# Minibinder substitutions against glycine cleavage system H protein

The site on glycine cleavage system H protein from Corynebacterium aurimucosum posed a mixed chemical problem. Exposed valines and aromatic rings lay beside a cluster of glutamates, so a binder had to cover nonpolar surface while accommodating charges that are costly to take out of water.

Target sequence: MANLPSDFSYSEDHEWINATADSVVGSTVRIGITSVATDRLGEVVFAELPAVGDTVEHGETCGEVESTKSVSDLYSPVTGTVTAVNEGVHDDYAVINNDPFGEGWLFEVEVTEAGELMTADEYASANGVD

Starting binder, 88 residues: PLRYYTKYKDGSKIDVIVDNGIISVDVSVIIDGKEYKRHVHATYDVDADYQRLLELLTFYDDDGNILQRYLLFVRYKKGKVVAPLQKR

Predicted starting complex, target first:
Amino acid sequence: MANLPSDFSYSEDHEWINATADSVVGSTVRIGITSVATDRLGEVVFAELPAVGDTVEHGETCGEVESTKSVSDLYSPVTGTVTAVNEGVHDDYAVINNDPFGEGWLFEVEVTEAGELMTADEYASANGVD
Amino acid sequence: PLRYYTKYKDGSKIDVIVDNGIISVDVSVIIDGKEYKRHVHATYDVDADYQRLLELLTFYDDDGNILQRYLLFVRYKKGKVVAPLQKR
């Protein structure tokens, strides 16, 4: 069973939010990519993140994650304004592989609208990791 | 020509020049207070919107023992260059 935090929400694009779907709108939340995504990508060597003050829209690209094997678009699972980015990621991108749900967080958003979100159980079932 | 230059807190530095179809990289790292250098270069298609260079650099002591490895990643995209250098 993947180590998916049970109190997070998850998108089809393999992003997590550190809040349940019912509590996301009107909150400021952290966002990152899941261990399912990092397992498929391999070793992350670069990430392009949105900037503080940017507007992001759910389901649209807002950056990129590059690995030794591939380049993948970074999507936002929510619509809102970026309030913080994880500058520590630029010191060591491997933190995204090693601690994707903790120190590997990518950016924070003050949320006005959510996309389609799954519980940890729904996400695990959809990706065959339960 | 484009240039990307960074100096790290430990005195290590990376200097990248992208000019006329060539990416040239000069790396200087500090390991146990001693400076080690490496030069790497590659060609790229001047018409490409995206190019990357990924190389594992291994530095050795005088006896041939591994001191440290660094992952060099140079990314040229849409007329911009970045080159994060990370310990392995």

All structures and binding effects described here were predicted by computation, and none was measured.

In the starting model, binder Leu71, Phe73 and Val82 covered target Val45 and Phe46. Binder Arg52, Arg75 and Lys77 formed salt bridges within the target's acidic cluster of Glu48, Glu64 and Glu66, while binder Pro84 and Gln86 met target Tyr93. Each trial was made from the best design so far and compared with it.

Trial 1. F73Y+Q86F lowered computed binding and was dropped. Binder Phe73, on strand 6, had rested against target Val45 and Phe46. Binder Gln86, on strand 7, had touched target Tyr93 and hydrogen-bonded to its backbone, which a phenylalanine side chain cannot do. The variant could not be placed reliably on the target, and neither substitution could be singled out.

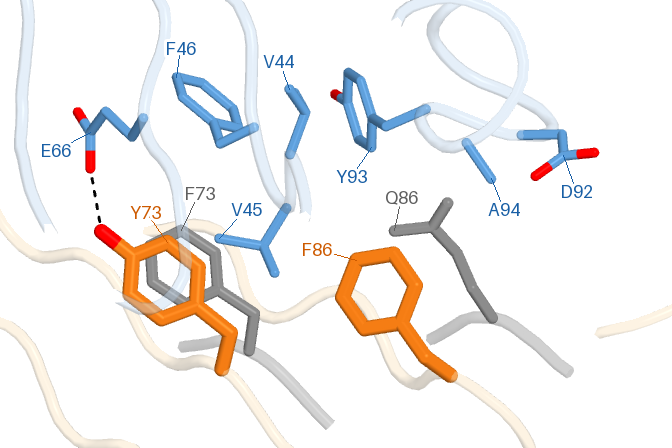
Q86F and F73Y are shown near target Val45, Phe46, Glu66 and Tyr93, with old side chains gray, new ones orange and target residues blue. Each close-up shows one of several predicted models, with close polar atoms joined by dashes; the text counts only contacts that most of the models share.

Trial 2. Y50A+L54Q was strongly disfavored by the calculation. On binder strand 5, Tyr50 had hydrogen-bonded to target Glu66, and Leu54 had leaned on target Thr68. Removing a ring and making a nonpolar contact polar may have weakened this strand's fit, but no dependable complex emerged to confirm it.

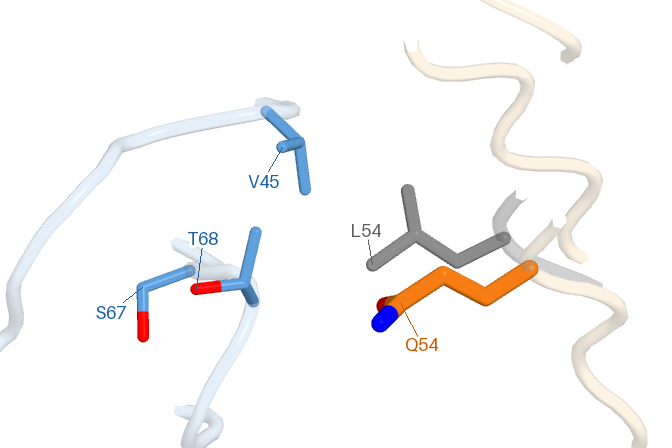
L54Q is shown beside target Val45, Ser67 and Thr68.

Trial 3. With L71R+K77H, computed binding went down sharply. On binder strand 6, Leu71 had covered target Val45, and Lys77 had paired with target Glu64. The variant's position was uncertain, but arginine would bring charge to a nonpolar spot, and a mostly neutral histidine would be a poor partner for glutamate.

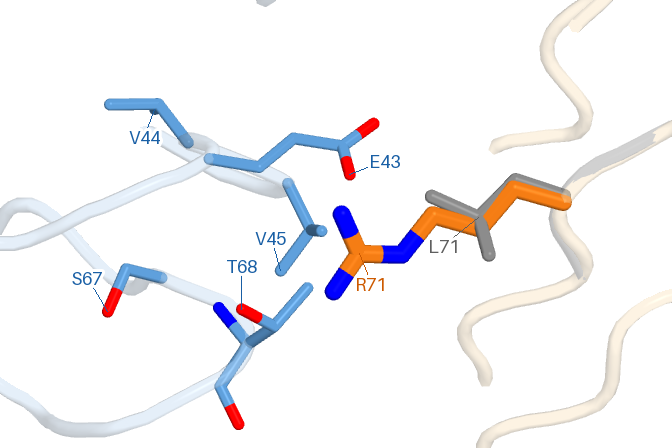
L71R is overlaid on the earlier design's pose, near target Glu43, Val45 and Thr68.

Trial 4. L54F+F73Y raised computed binding greatly and became the best design so far. Binder Leu54 had reached only target Thr68, whereas the larger Phe54 also reached Val45. Binder Tyr73 kept the old ring's contacts with target Val45 and Phe46, adding packing and a hydrogen bond to Glu66. Elsewhere, binder Arg52 gained contact with target Val71, while binder Tyr50 lost its packing against Glu66 and binder Gln86 its bond to Tyr93. Wider nonpolar coverage and a hydroxyl at the edge of the acidic cluster could both have contributed.

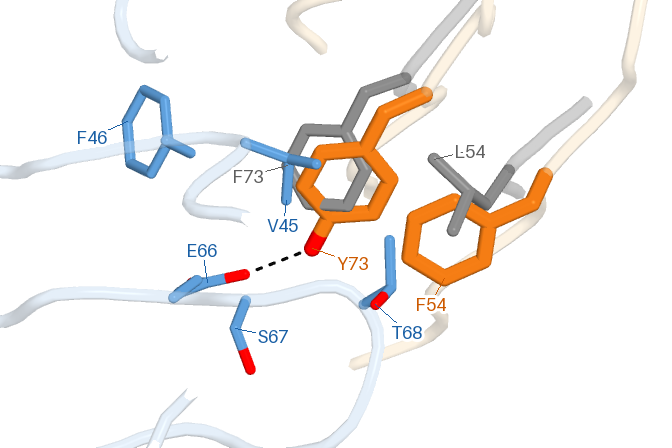
F73Y and L54F are shown with target Val45, Phe46, Glu66 and Thr68.

Trial 5. R52E+K77I sent computed binding far down. Binder Arg52, on strand 5, had paired with target Glu66, bonded to the Ser67 backbone and touched Val71, while binder Lys77 had paired with target Glu64. No reliable arrangement was found for the variant. Reversing one positive charge and removing another probably made this face a poor match for the glutamates.

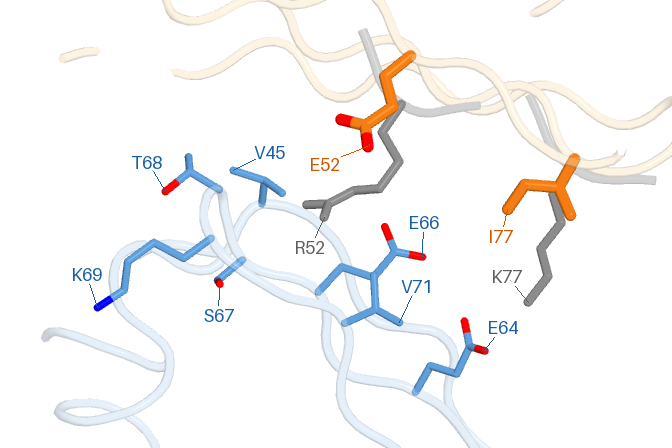
R52E and K77I are overlaid on the earlier design's pose, near target Glu64, Glu66, Ser67 and Val71.

Trial 6. K9R+Y50F left computed binding about the same and was not kept. In a binder loop, Arg9 preserved the lysine's salt bridge to target Asp91 and added packing there. Binder Phe50 stayed against target Val71 but lost the hydrogen bond to Glu66, and binder Arg75 lost its bridge to target Glu48. The Tyr50 hydroxyl appeared dispensable, unless Arg9 made up for it.

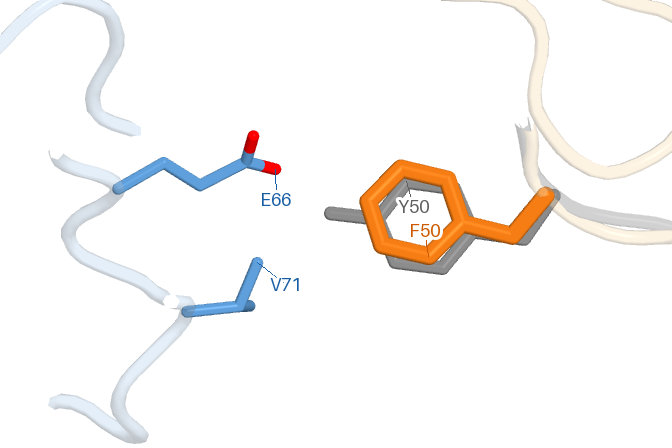
Y50F is shown next to target Glu66 and Val71.

Trial 7. The calculation strongly disfavored R52Q+L71V. Glutamine lacked the charge with which binder Arg52 had engaged target Glu66, and had less reach toward Ser67 and Val71. Binder Leu71 had only grazed target Glu43, Val45 and Thr68. Losing arginine was therefore a plausible cause, but the complex was too uncertain to inspect, and an effect of valine remained possible.

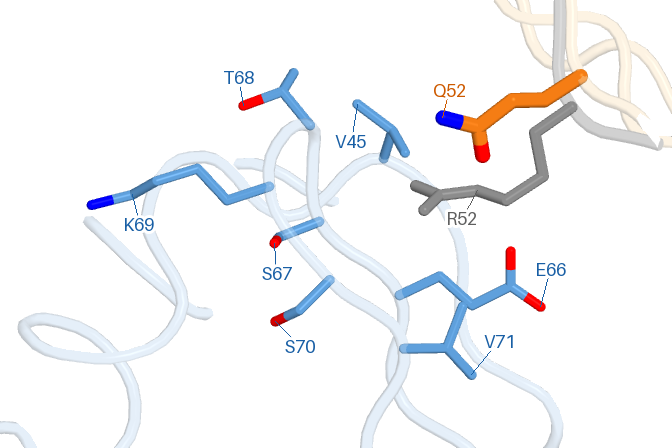
R52Q is shown among target Glu66, Ser67, Thr68 and Val71.

Trial 8. Y50F+Y73F brought computed binding down. Both binder rings kept their nonpolar partners, target Val71 for Phe50 and target Val45 and Phe46 for Phe73, but neither could hydrogen-bond to Glu66. Binder Arg75 again lost target Glu48. Because Y50F and that lost bridge had been tolerated in trial 6, the missing Tyr73 hydroxyl was the likelier cause.

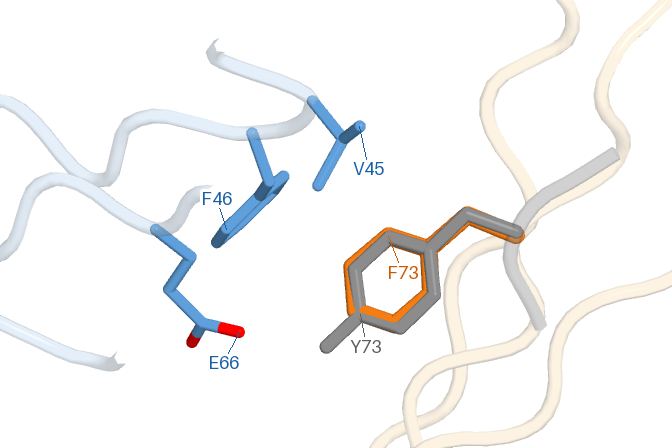
Y73F is shown against target Val45, Phe46 and Glu66.

Trial 9. After F54L+K77G, computed binding fell steeply. Binder Leu54 retained target Thr68 but no longer reached Val45, and Gly77 gave up the salt bridge to target Glu64. Binder Tyr50 and Arg52 also lost their polar links to target Glu66, although binder Lys80 gained a bridge to Glu48. Reduced coverage, lost charge and a flexible glycine within a strand may each have mattered.

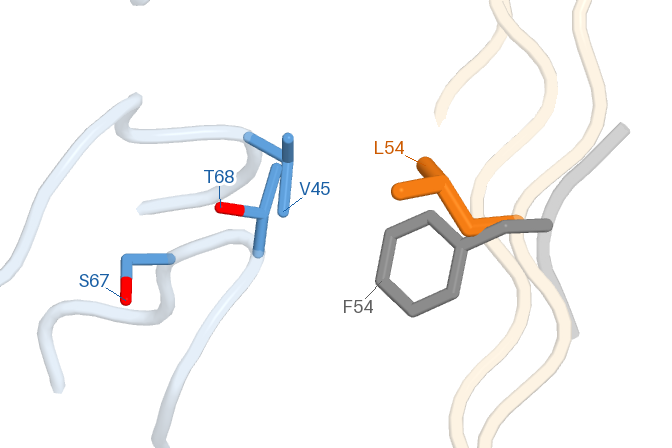
F54L is shown near target Val45, Ser67 and Thr68.

Trial 10. P84S+Q86N was favored by the calculation and was carried forward as the best design so far. On binder strand 7, Ser84 kept proline's contact with target Tyr93 and added a hydrogen bond to the Val45 backbone. Binder Asn86 lay against target Val45, whereas glutamine had bonded to the Val44 backbone. Farther away, binder Thr6 and Tyr8 engaged target His90, and binder Lys9 gained a backbone hydrogen bond with Asp91. Binder Tyr50 lost its hold on target Glu66 and Val71, and Arg52 its bridge to Glu66. Replacing proline, which cannot donate a hydrogen bond, may have helped the binder settle differently, though the substitutions were not tested apart.

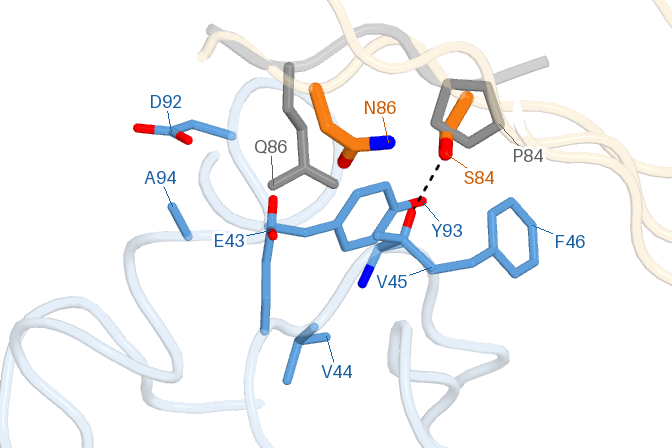
Q86N and P84S are shown with target Val44, Val45, Phe46 and Tyr93.

Trial 11. Y8T+R75Y produced a large drop in computed binding. Binder Arg75, on strand 6, had formed salt bridges with target Glu48, Glu64 and Glu66, whereas tyrosine merely rested against Glu66. On binder strand 1, Thr8 kept target Asp91 but lost His90, and the bond from Thr6 to that histidine disappeared. Removing a positive charge from the acidic cluster probably hurt, possibly along with the loss at His90.

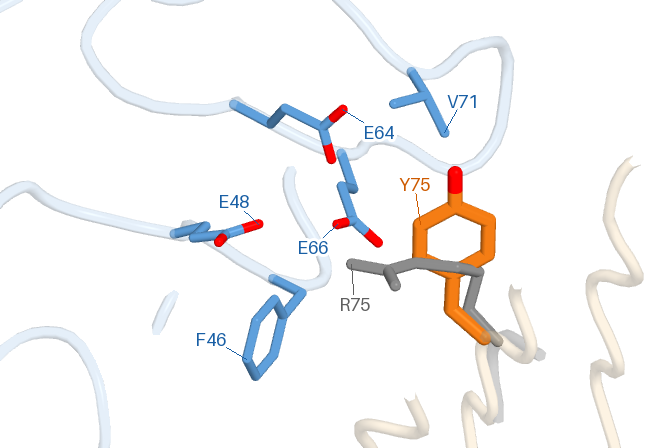
R75Y is shown facing target Phe46, Glu48, Glu64 and Glu66.

Trial 12. Computed binding was essentially unchanged by Y4F+Y50R, which was not adopted. Binder Tyr50 had only brushed target Val71, while Arg50 packed against it and bridged to Glu64 and Glu66. On binder strand 1, Phe4 lost tyrosine's marginal contact with target Phe46, and Thr6 and Tyr8 let go of target His90. These losses may have offset the gains, or glutamates that already had partners may have offered little more.

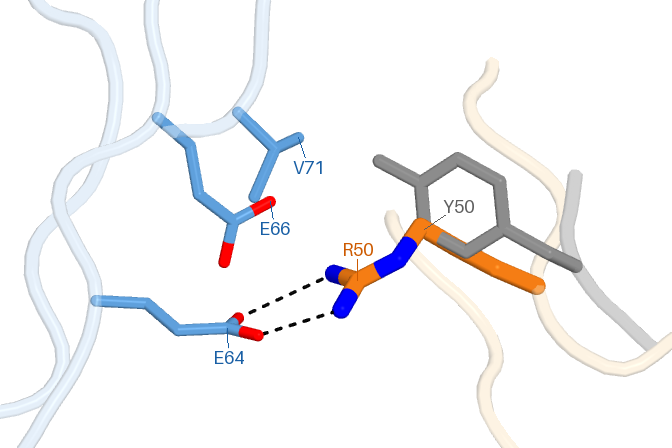
Y50R is shown beside target Glu64, Glu66 and Val71.

Trial 13. K80Y+A83V was heavily disfavored by the calculation. On binder strand 7, Tyr80 replaced a salt bridge to target Glu48 with a glancing contact, and Val83, like alanine before it, hardly met target Phe46. Binder Thr6 and Tyr8 lost target His90, while binder Lys9 exchanged its backbone bond with Asp91 for a salt bridge. The contacts did not clearly explain so large a decline.

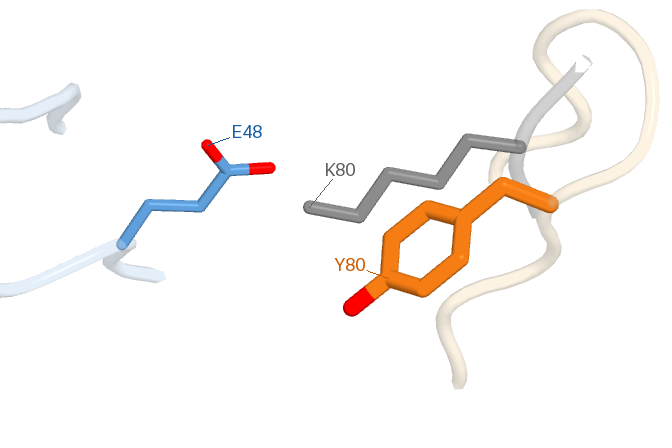
K80Y is shown near target Glu48.

Trial 14. With K80M+S84W, computed binding went far down. Methionine could not keep the salt bridge from binder Lys80 to target Glu48. Binder Ser84 had fitted against the target's Val45 backbone and Tyr93, where tryptophan may have been too bulky. Without a trustworthy model of the complex, crowding remained a conjecture.

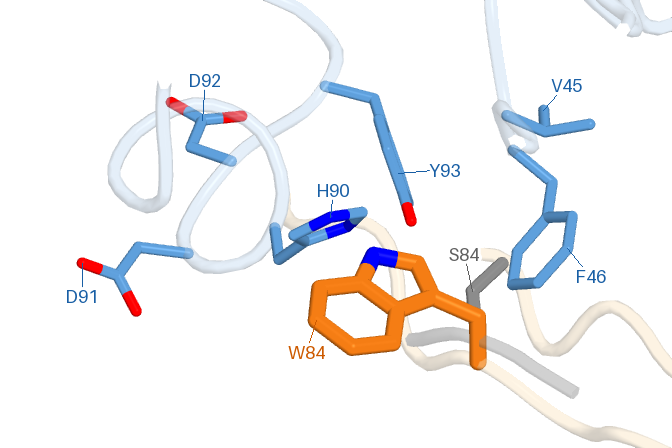
S84W is shown among target Val45, Phe46, His90 and Tyr93.

Trial 15. Y73F+N86Q lowered computed binding greatly. Binder Phe73 still touched target Val45, Phe46 and Glu66 but lost the hydrogen bond to Glu66. Binder Gln86 kept target Val45 and regained its bond to the Val44 backbone. Among other shifts, binder Tyr50 recovered its bond to target Glu66, while binder Tyr8 lost His90 and Arg52 lost Val71. As in trial 8, the result suggested a role for the Tyr73 hydroxyl, although the longer amide at 86 may have shared the cost.

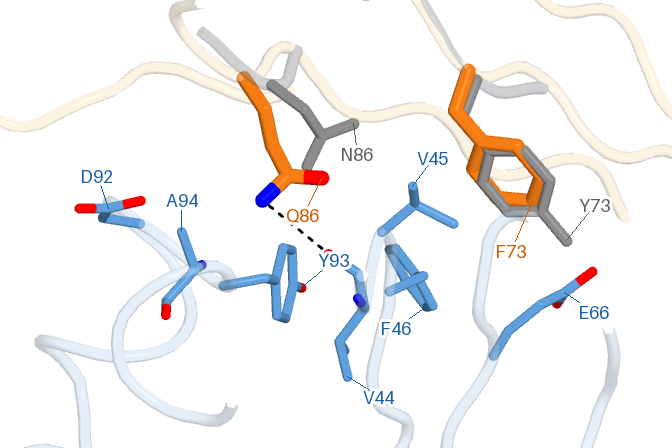
Y73F and N86Q are shown with target Val44, Val45, Phe46 and Glu66.

Trial 16. K7E+K80I made no appreciable difference to computed binding and was not retained. Binder position 7, on strand 1, barely reached target His90 with either charge. Binder Ile80 lost the bridge to target Glu48 and found no lasting replacement. That bridge thus seemed expendable, making its loss alone an unlikely explanation for trials 13 and 14.

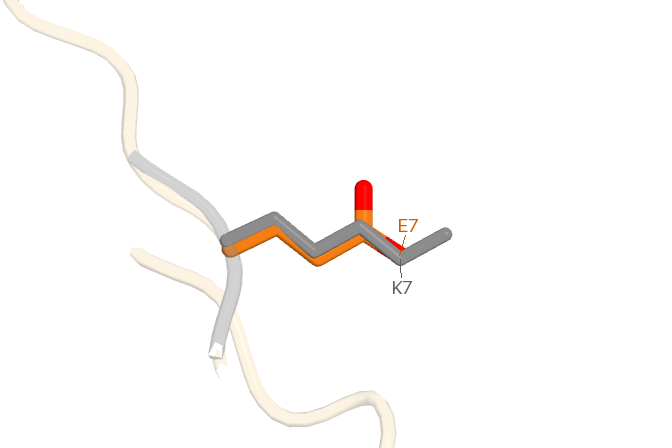
K7E is shown with no target residue close enough to be drawn.

The best design overall came from trial 10 and carried L54F+F73Y+P84S+Q86N. Its computed binding was far above that of the starting design, and its interface was predicted with confidence.

Final binder: PLRYYTKYKDGSKIDVIVDNGIISVDVSVIIDGKEYKRHVHATYDVDADYQRLFELLTFYDDDGNILQRYLLYVRYKKGKVVASLNKR

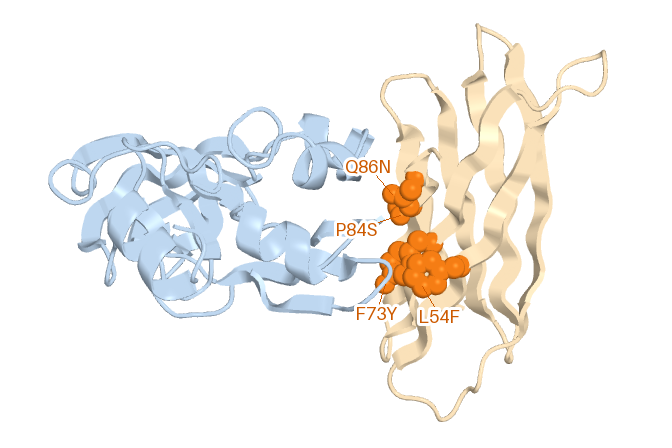
The final complex is shown with the target pale blue, the binder pale orange and the side chains that differ from the start as orange spheres.

Against this target, the predictions favored aromatic cover for the nonpolar patch, bordered by positive charge. Binder position 73 was best served by tyrosine, whose ring covered target Val45 and Phe46 while its hydroxyl reached Glu66. The favored designs also placed binder Phe54 against target Thr68 and kept binder Val82 on Phe46. Binder Arg75 and Lys77 met the glutamate cluster, and the long side chain of Arg52 lay by target Ser67 and Val71. Compact polar residues at binder positions 84 and 86 were favored as a pair beside target Val45 and Tyr93, accompanied by contacts from binder Thr6, Tyr8 and Lys9 to target His90 and Asp91.

The calculation disfavored variants that removed positive charge at binder positions 52, 75 or 77, dropped the hydroxyl at 73, reduced nonpolar bulk at 54, replaced Leu71, or put large aromatic rings at 80, 84 or 86. Each of these cautions rested on paired substitutions. Binder positions 7 and 50 and the charge at 80 allowed more latitude, and adding salt bridges did not reliably raise predicted binding.